Q: The target is a ryanodine receptor Ryr domain-containing protein, or one domain of it: MPVDWVARICHEANRAVQALTNDPAPSPAWEDAPEWQRESAVAGVETARSGATPEQLHESWRAHKEADGWTYGDVKDADAKTHPCLVPYGELPAEQRAKDAIFHAIVRAVS

The starting nanobody, numbered sequentially along its chain, is: EVQLVESGGGVVQPGGSLRLSCVASRITSGKYVMAWYRQTPGNQRDWLATISNIGYTVYADSVKGRFTVSRDNAKNTVYLQMNSLRPEDTALYYCRDLSHSYWGQGTLVTVSS

This is the structural model for those sequences.
């Protein structure tokens, strides 16, 4: 299956989770999503195909953000460099771990 | 089509270091996700490390802290720096273009006492 088709499926699955959990900042539909968001989803699929686990990907992202001066904060704030997911993988909220697990399950199933 | 050429393999003693290179042709610089794998005879290829199009790296537990992946977009080249090599690191090493699932031909690393 082409990477962009897989990325679209993952994007729309995430939107379904956002709707169920009343996410205050839901993503737009794939067709309306900005190019950076589509490219991010495609790169995410490519990276997940390599064999990395959700935990390995999270810890890599966290290490990168921390090296760039980001710290934990209750709200994502690019000016303050805070992010609520800057915690060890096992301390992530269950809904965030579920989103990550669904993403990887889709990539494995259709790859 | 994308072509990938690995190089830099050779024979080293335990504790030694090697730097592998993967040169990609016919690929837009900075827009590809690359990964390194290794394979021993009779086994599937094991994932080792990935570098994203924006430079994020992730490592398999077996090599984390010993191996470092990097890229030089001007040369369309991805590198694997392997330190503290062990006999169990002996394998054929491949790079892979994760956008198109292309593989190189591999470069052999032998770690022997």
């Amino acid at each position: 299956m082409p990477v962009d088709w897989v990325a679209r499926i993952c994007h729309e699955a995430n939107r379904a989770v956002q709707a169920l959990t009343n996410d205050p900042a839901p993503s737009p539909a794939w067709e309306d999503a900005p190019e950076w968001q589509r490219e991010s989803a495609v790169a995410g699929v490519e990276t997940a195909r390599s064999g990395a686990t959700p935990e390995q990907l999270h810890e890599s992202w966290r290490a990168h953000k921390e090296a760039d001066g980001w710290t934990y904060g209750d709200v994502k704030d690019a000016d303050a460099k805070t992010h609520p997911c800057l915690v060890p993988y096992g301390e992530l909220p269950a809904e965030q771990r579920a989103k990550d697990a669904i993403f990887h399950a889709i990539v494995r199933a259709v790859s | 089509e994308v072509q990938l050429v690995e190089s830099g393999g050779g024979v080293v003693q335990p504790g030694g270091s090697l730097r592998l290179s993967c040169v990609a042709s016919r690929i837009t610089s900075g827009k590809y996700v690359m990964a390194w794998y290794r394979q021993t005879p009779g086994n599937q290829r094991d994932w080792l490390a990935t570098i994203s199009n924006i430079g994020y790296t992730v490592y398999a537990d077996s090599v984390k802290g010993r191996f470092t992946v990097s890229r030089d977009n001007a040369k369309n080249t991805v590198y694997l720096q392997m330190n503290s090599l062990r006999p169990e690191d002996t394998a054929l090493y491949y790079c892979r273009d994760l956008s198109h699932s292309y593989w190189g031909q591999g470069t052999l690393v032998t770690v022997s006492s």

A: Every structure and binding outcome here comes from computation, not measurement.

Q: What happens with Tyr56 to Glu and Val58 to Tyr, both in the binder's CDR2?

A: The variant is far less likely to bind, by the model. In the starting template, Tyr56 rests against target Trp61 and His64, and Val58 against target Ala52, Gln56, Leu57 and Ser60. The variant cannot be placed reliably; charge at 56 or bulk at 58 could be responsible.

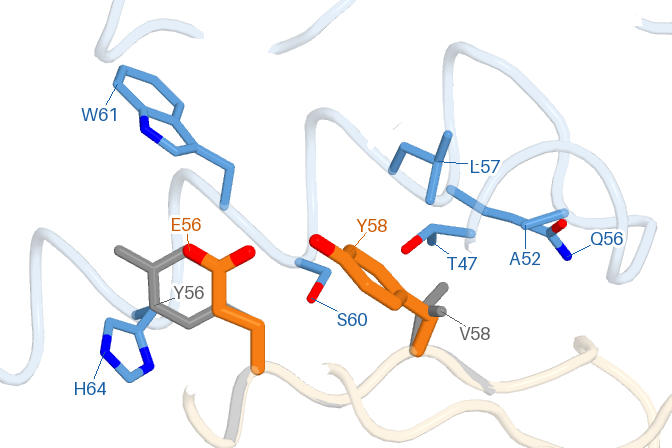
Val58 to Tyr and Tyr56 to Glu, overlaid on the earlier pose near target Gln56, Ser60 and Trp61, with old side chains gray, new ones orange and target residues blue. Throughout, dashed lines are the polar contacts of just the one model drawn; the text goes by what most predictions agree on, which may be fewer bonds.

Q: And Val58 to Tyr with Arg96 to Trp in CDR3?

A: This pair is predicted to be severely damaging. Arg96 only grazes target Arg49, and the variant's position is uncertain. Both variants with Tyr58 fare badly, suggesting that its ring crowds the site, though it is never tested alone.

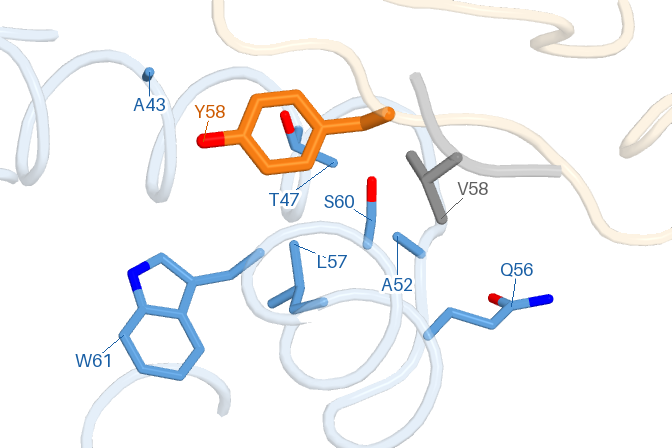
Val58 to Tyr near target Ala52, Gln56, Leu57 and Ser60.

Q: What about Ser52 to Thr in CDR2 and Leu98 to Tyr in CDR3?

A: The variant comes out behind in the prediction. Ser52 hardly reaches target Thr47, whereas Leu98 lies against target Glu46, Arg49 and Ser50. That makes Tyr98 the likelier disruption, but there is no dependable pose to confirm it.

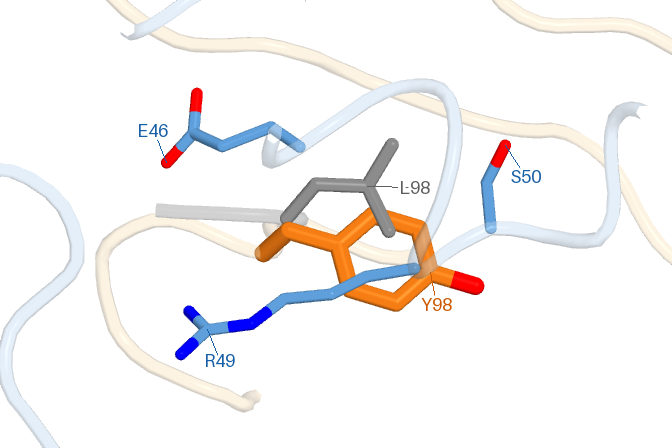
Leu98 to Tyr beside target Glu46, Arg49 and Ser50.

Q: Suppose Ser52 goes to His and Leu98 to Phe?

A: The modelled interface deteriorates, and the new contacts are unresolved. Phenylalanine keeps leucine's hydrophobic character, so shape may be the difficulty, unless His52 is responsible.

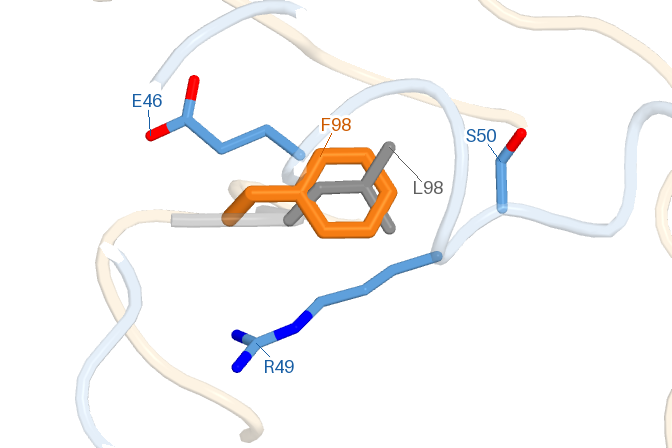
Leu98 to Phe, overlaid on the earlier pose beside target Glu46, Arg49 and Ser50.

Q: How do Tyr59 to Ser in CDR2 and Leu98 to His fare?

A: Binding becomes less likely, by the model, with no trustworthy placement. Tyr59 merely brushes target Gln56. Different rings at 98 have now accompanied losses with different partner mutations, so this spot probably dislikes aromatic bulk.

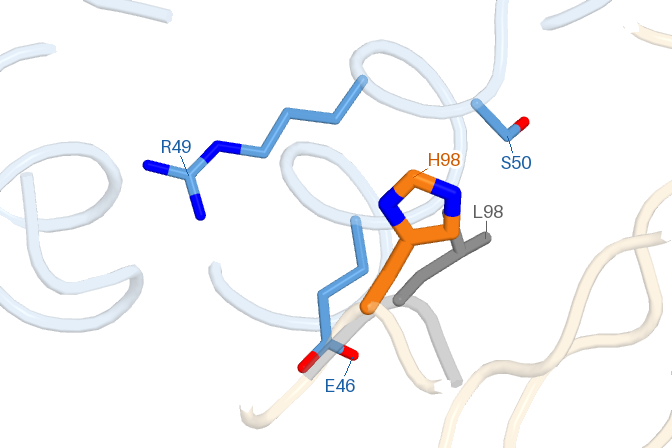
Leu98 to His beside target Glu46, Arg49 and Ser50.

Q: What of Asn53 to Val and Thr57 to Gln, both in CDR2?

A: They are predicted to be damaging. Asn53 scarcely meets target Ala43, and Thr57 hydrogen-bonds to target Ser60 through its backbone, which glutamine could also do. With the variant's pose unsettled, the contacts leave the loss unexplained.

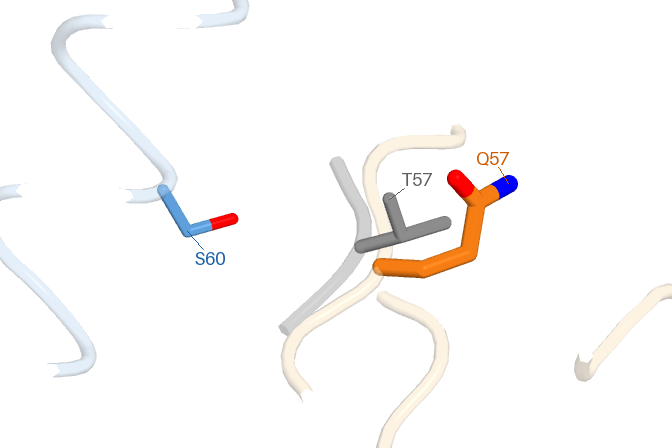
Thr57 to Gln near target Ser60.

Q: And Val33 to Thr in CDR1 with Tyr56 to Ile?

A: The prediction stays about level, so the template stands. Threonine keeps valine's shape and its contact with target Glu46, adding a hydrogen bond to it. Ile56 retains target His64 but loses Trp61. A gain and a loss may cancel.

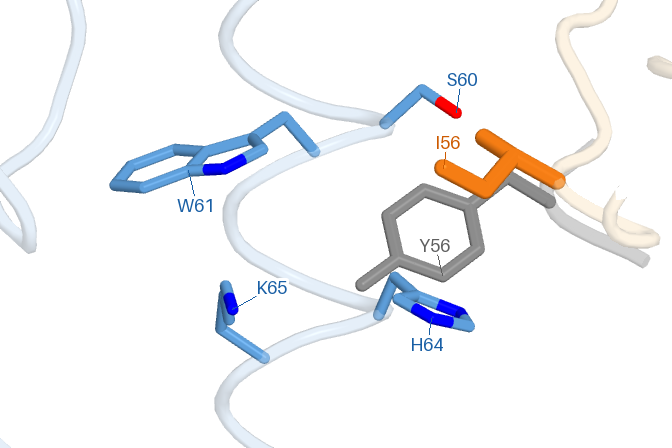
Tyr56 to Ile near target Trp61 and His64.

Q: What do Asn53 to Arg and, in CDR3, Ser99 to Thr do?

A: The modelled interface improves, and this variant becomes the template. Where Asn53 offered little, Arg53 forms a salt bridge with target Glu46. Thr99 keeps serine's hydrogen bond to Glu46, sits closely against it, and adds a backbone hydrogen bond to target Arg49. Either mutation could outweigh the losses: binder Thr50's hydrogen bond to target Ser50, and binder Tyr56's contact with target Trp61.

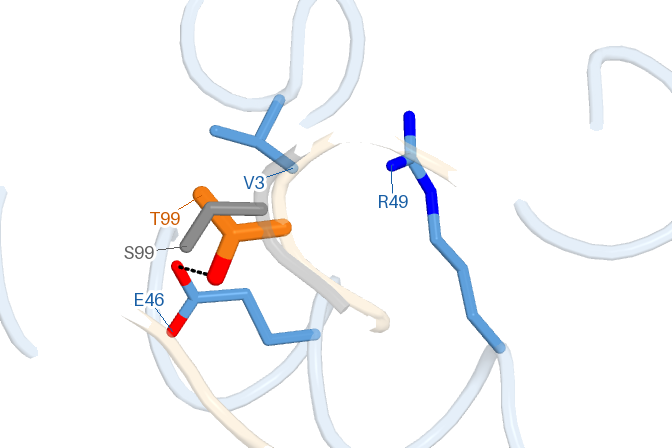
Ser99 to Thr near target Glu46 and Arg49.

Q: What about Val33 to Thr together with Ser52 to Asp?

A: The variant comes out ahead in the prediction, and both mutations join the template. Thr33 again adds a hydrogen bond to target Glu46. Ser52 had no stable partner, but Asp52 hydrogen-bonds to target His64. Binder Ile54 also reaches His64, and binder Thr50 regains its bond to target Ser50, though binder Tyr37 and Val58 lose some packing. Better polar pairing plausibly explains the gain.

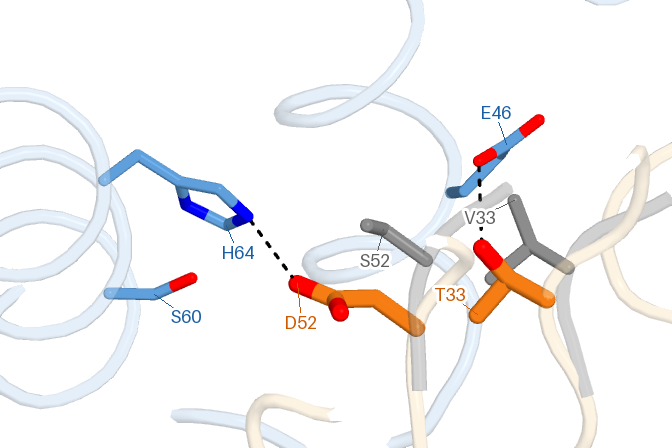
Val33 to Thr and Ser52 to Asp with target Glu46, Ser60 and His64.

Q: And Tyr56 to Phe with Ser101 to Asn in CDR3?

A: Both are predicted to be tolerated, leaving the template unchanged. Phe56 keeps tyrosine's current contacts with target Ser60 and Ala63 and adds Glu59, so the hydroxyl seems dispensable. Asn101, like serine, only skims target Arg49.

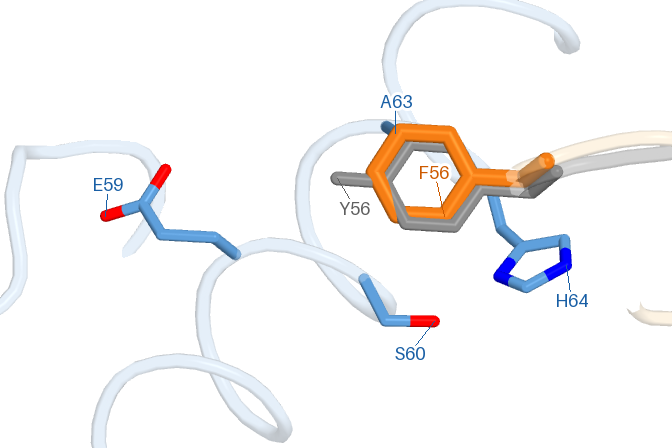
Tyr56 to Phe near target Glu59, Ser60 and Ala63.

Q: How about Ile54 to Leu in CDR2 and Tyr56 to Ala?

A: The variant is about as likely to bind, by the model, and is not adopted. The binder shifts: Leu54 meets target Ala43 instead of His64, and Ala56 gives up target Ser60 and Ala63. Binder Asp52 and Thr50 lose their hydrogen bonds but gain packing, which may compensate. A ring at 56 appears optional.

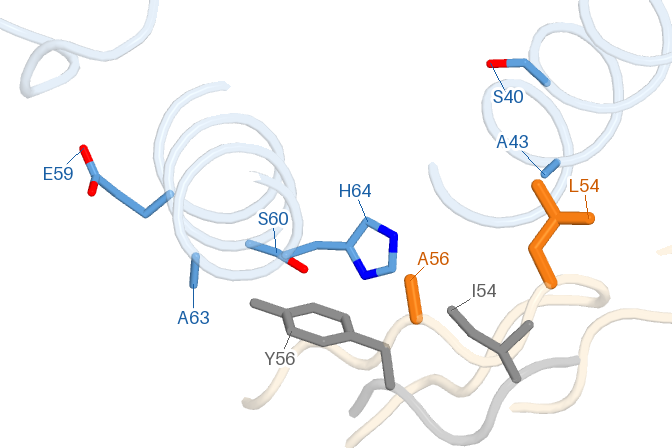
Tyr56 to Ala and Ile54 to Leu near target Ala43, Ser60, Ala63 and His64.

Q: What follows from Thr33 to Asn and Val58 to Gln?

A: The variant falls behind in the prediction. Asn33 preserves the hydrogen bond to target Glu46, and Gln58 stays against target Gln56, adding a bond to its backbone. However, binder Arg96 now approaches target Arg49, and binder Thr50 loses its bond to target Ser50. Repulsion between the arginines may contribute.

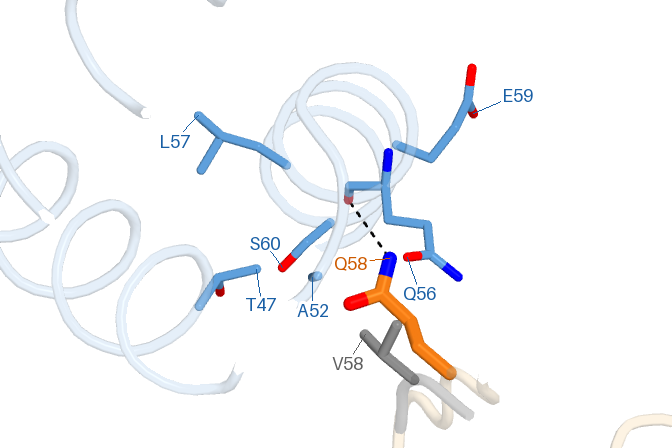
Val58 to Gln near target Ala52, Gln56 and Ser60.

Q: And Asp52 to Glu with Val58 to Leu?

A: The modelled interface holds steady, and the template stays. The longer Glu52 keeps the hydrogen bond to target His64 and adds bonds to target Thr47 and Ser60. Leu58 touches target Thr47 as well as Gln56. Both fit, but extra contacts bring no predicted benefit.

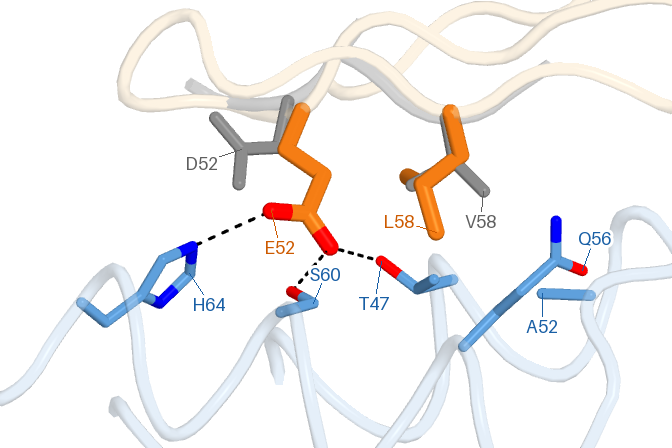
Asp52 to Glu and Val58 to Leu near target Thr47, Gln56, Ser60 and His64.

Q: What about Thr33 to Asn with Arg96 to Tyr?

A: Binding is much less likely, by the model. Thr33 bonded to target Glu46 while Arg96 was peripheral, and the variant has no reliable placement. Asn33 and aromatics at 96 each recur in losses, so the blame cannot be divided.

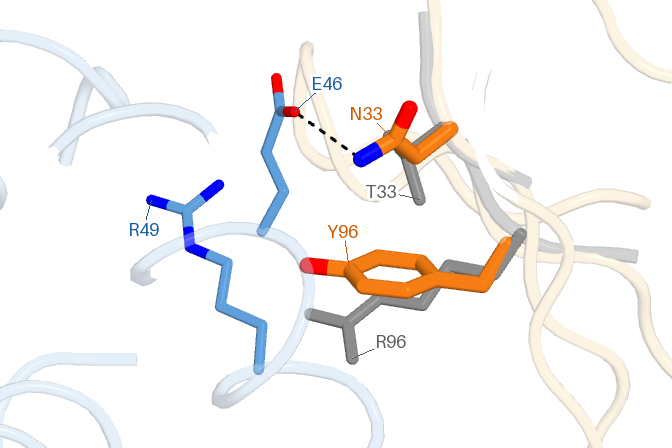
Thr33 to Asn and Arg96 to Tyr near target Glu46 and Arg49.

Q: Suppose Thr33 and Arg53 both go to Tyr?

A: The modelled interface deteriorates sharply. The hydrogen bond and salt bridge these positions made with target Glu46 disappear. In a different pose, Tyr33 lies against target Glu39, Ser40 and Ala43, and Tyr53 just grazes target Trp36. Neutral rings seem poor substitutes for the glutamate's polar partners.

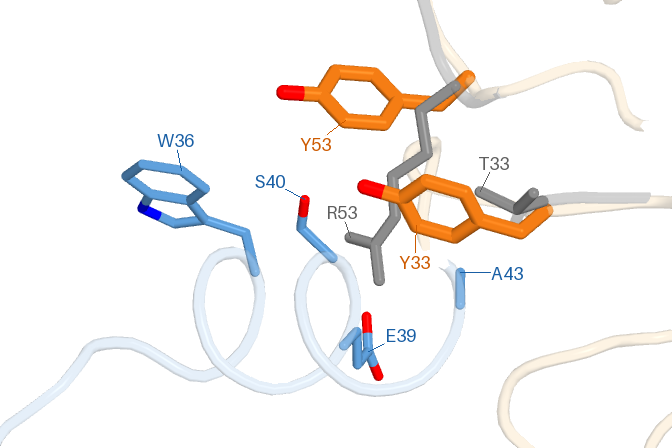
Thr33 to Tyr and Arg53 to Tyr near target Trp36, Glu39, Ser40 and Ala43, with the old binder overlaid on the new pose.

Q: And Leu98 to Val with Thr99 back to Ser?

A: This pair is predicted to be advantageous and enters the template. Val98 keeps target Glu46 and Ser50 but releases Arg49, while Ser99 retains the hydrogen bond to Glu46. The binder shifts, bringing its Tyr37 and Thr50 against target Ser50, while its Asp52 and Ile54 leave target His64. Smaller side chains may allow closer seating, although neither mutation is isolated.

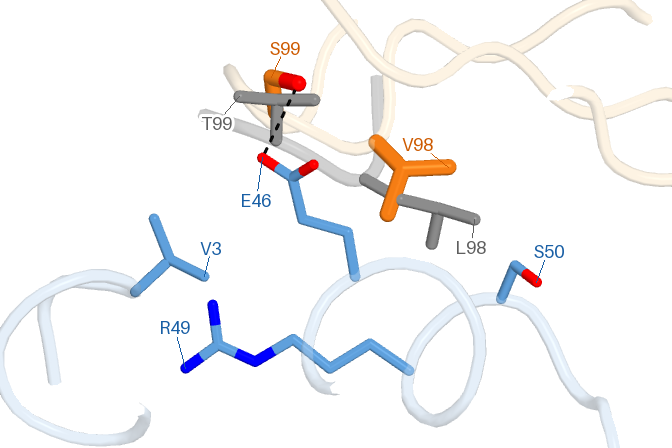
Leu98 to Val and Thr99 to Ser near target Glu46, Arg49 and Ser50.

Q: What if Val98 and Ser99 both go to His?

A: The variant comes out far behind in the prediction. Both histidines hydrogen-bond to target Glu46 and, through their backbones, to target Arg49. But the binder moves: its framework Tyr37 loses target Ser50, and its Trp47 loses target Gln56. The rings may gain local contacts by levering the framework away.

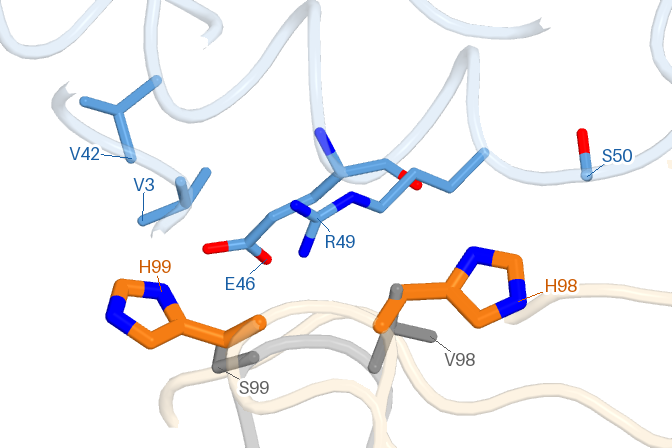
Val98 to His and Ser99 to His near target Glu46, Arg49 and Ser50.

Q: How do Asp52 to Thr and Tyr56 to Ile fare?

A: They make binding less likely, by the model. Asp52 rested against target Ala43, which Thr52 hardly reaches. Ile56 keeps target His64 but trades Trp61 for Ser60, and binder Arg53 loses packing against target Glu39. Since Ile56 appeared earlier without a net loss, Thr52 is suspect, though the template differed then.

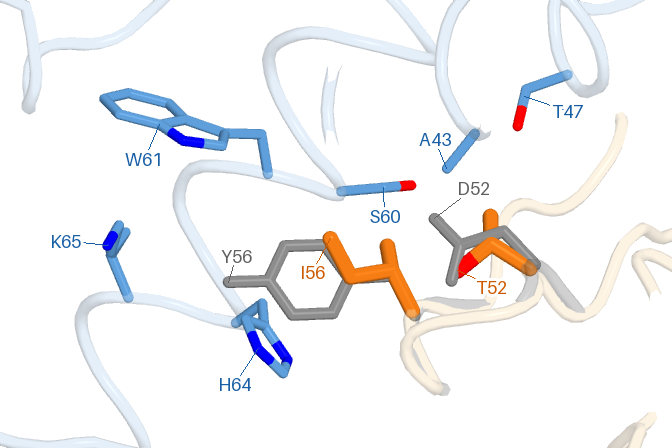
Tyr56 to Ile and Asp52 to Thr near target Ala43, Ser60, Trp61 and His64.

Q: Which design is best overall?

A: The template carrying Val33 to Thr, Ser52 to Asp, Asn53 to Arg and Leu98 to Val. By the model, it is far more likely to bind than the start, and its interface is confidently placed.

Its sequence is: EVQLVESGGGVVQPGGSLRLSCVASRITSGKYTMAWYRQTPGNQRDWLATIDRIGYTVYADSVKGRFTVSRDNAKNTVYLQMNSLRPEDTALYYCRDVSHSYWGQGTLVTVSS

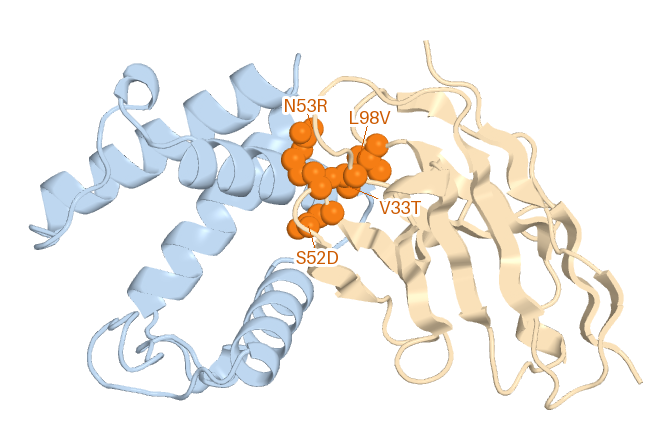
The whole final complex, with the target pale blue, the binder pale orange and side chains differing from the start as orange spheres.

Q: What does this target want from a binder?

A: The predictions favor polar partners around target Glu46: small hydroxyl side chains at binder 33 and 99, and arginine at 53, which in the best design also forms a salt bridge with target Glu39. They favor compact valine at binder 98, with binder Tyr37, Trp47 and Thr50 gathered around target Ser50.

Along CDR2, they favor an acidic residue at 52 and valine or leucine at 58, against target Gln56. Binder Ile54 covers target Glu39, Ser40 and Ala43, and binder Thr57's backbone bonds to target Ser60 and His64. Binder 56 is more forgiving.

They disfavor rings at binder 58, 96, 98 and 99, asparagine at 33, and tyrosines at 33 and 53, although all these lessons come from paired mutations. Preserving the overall fit appears to matter more than adding contacts.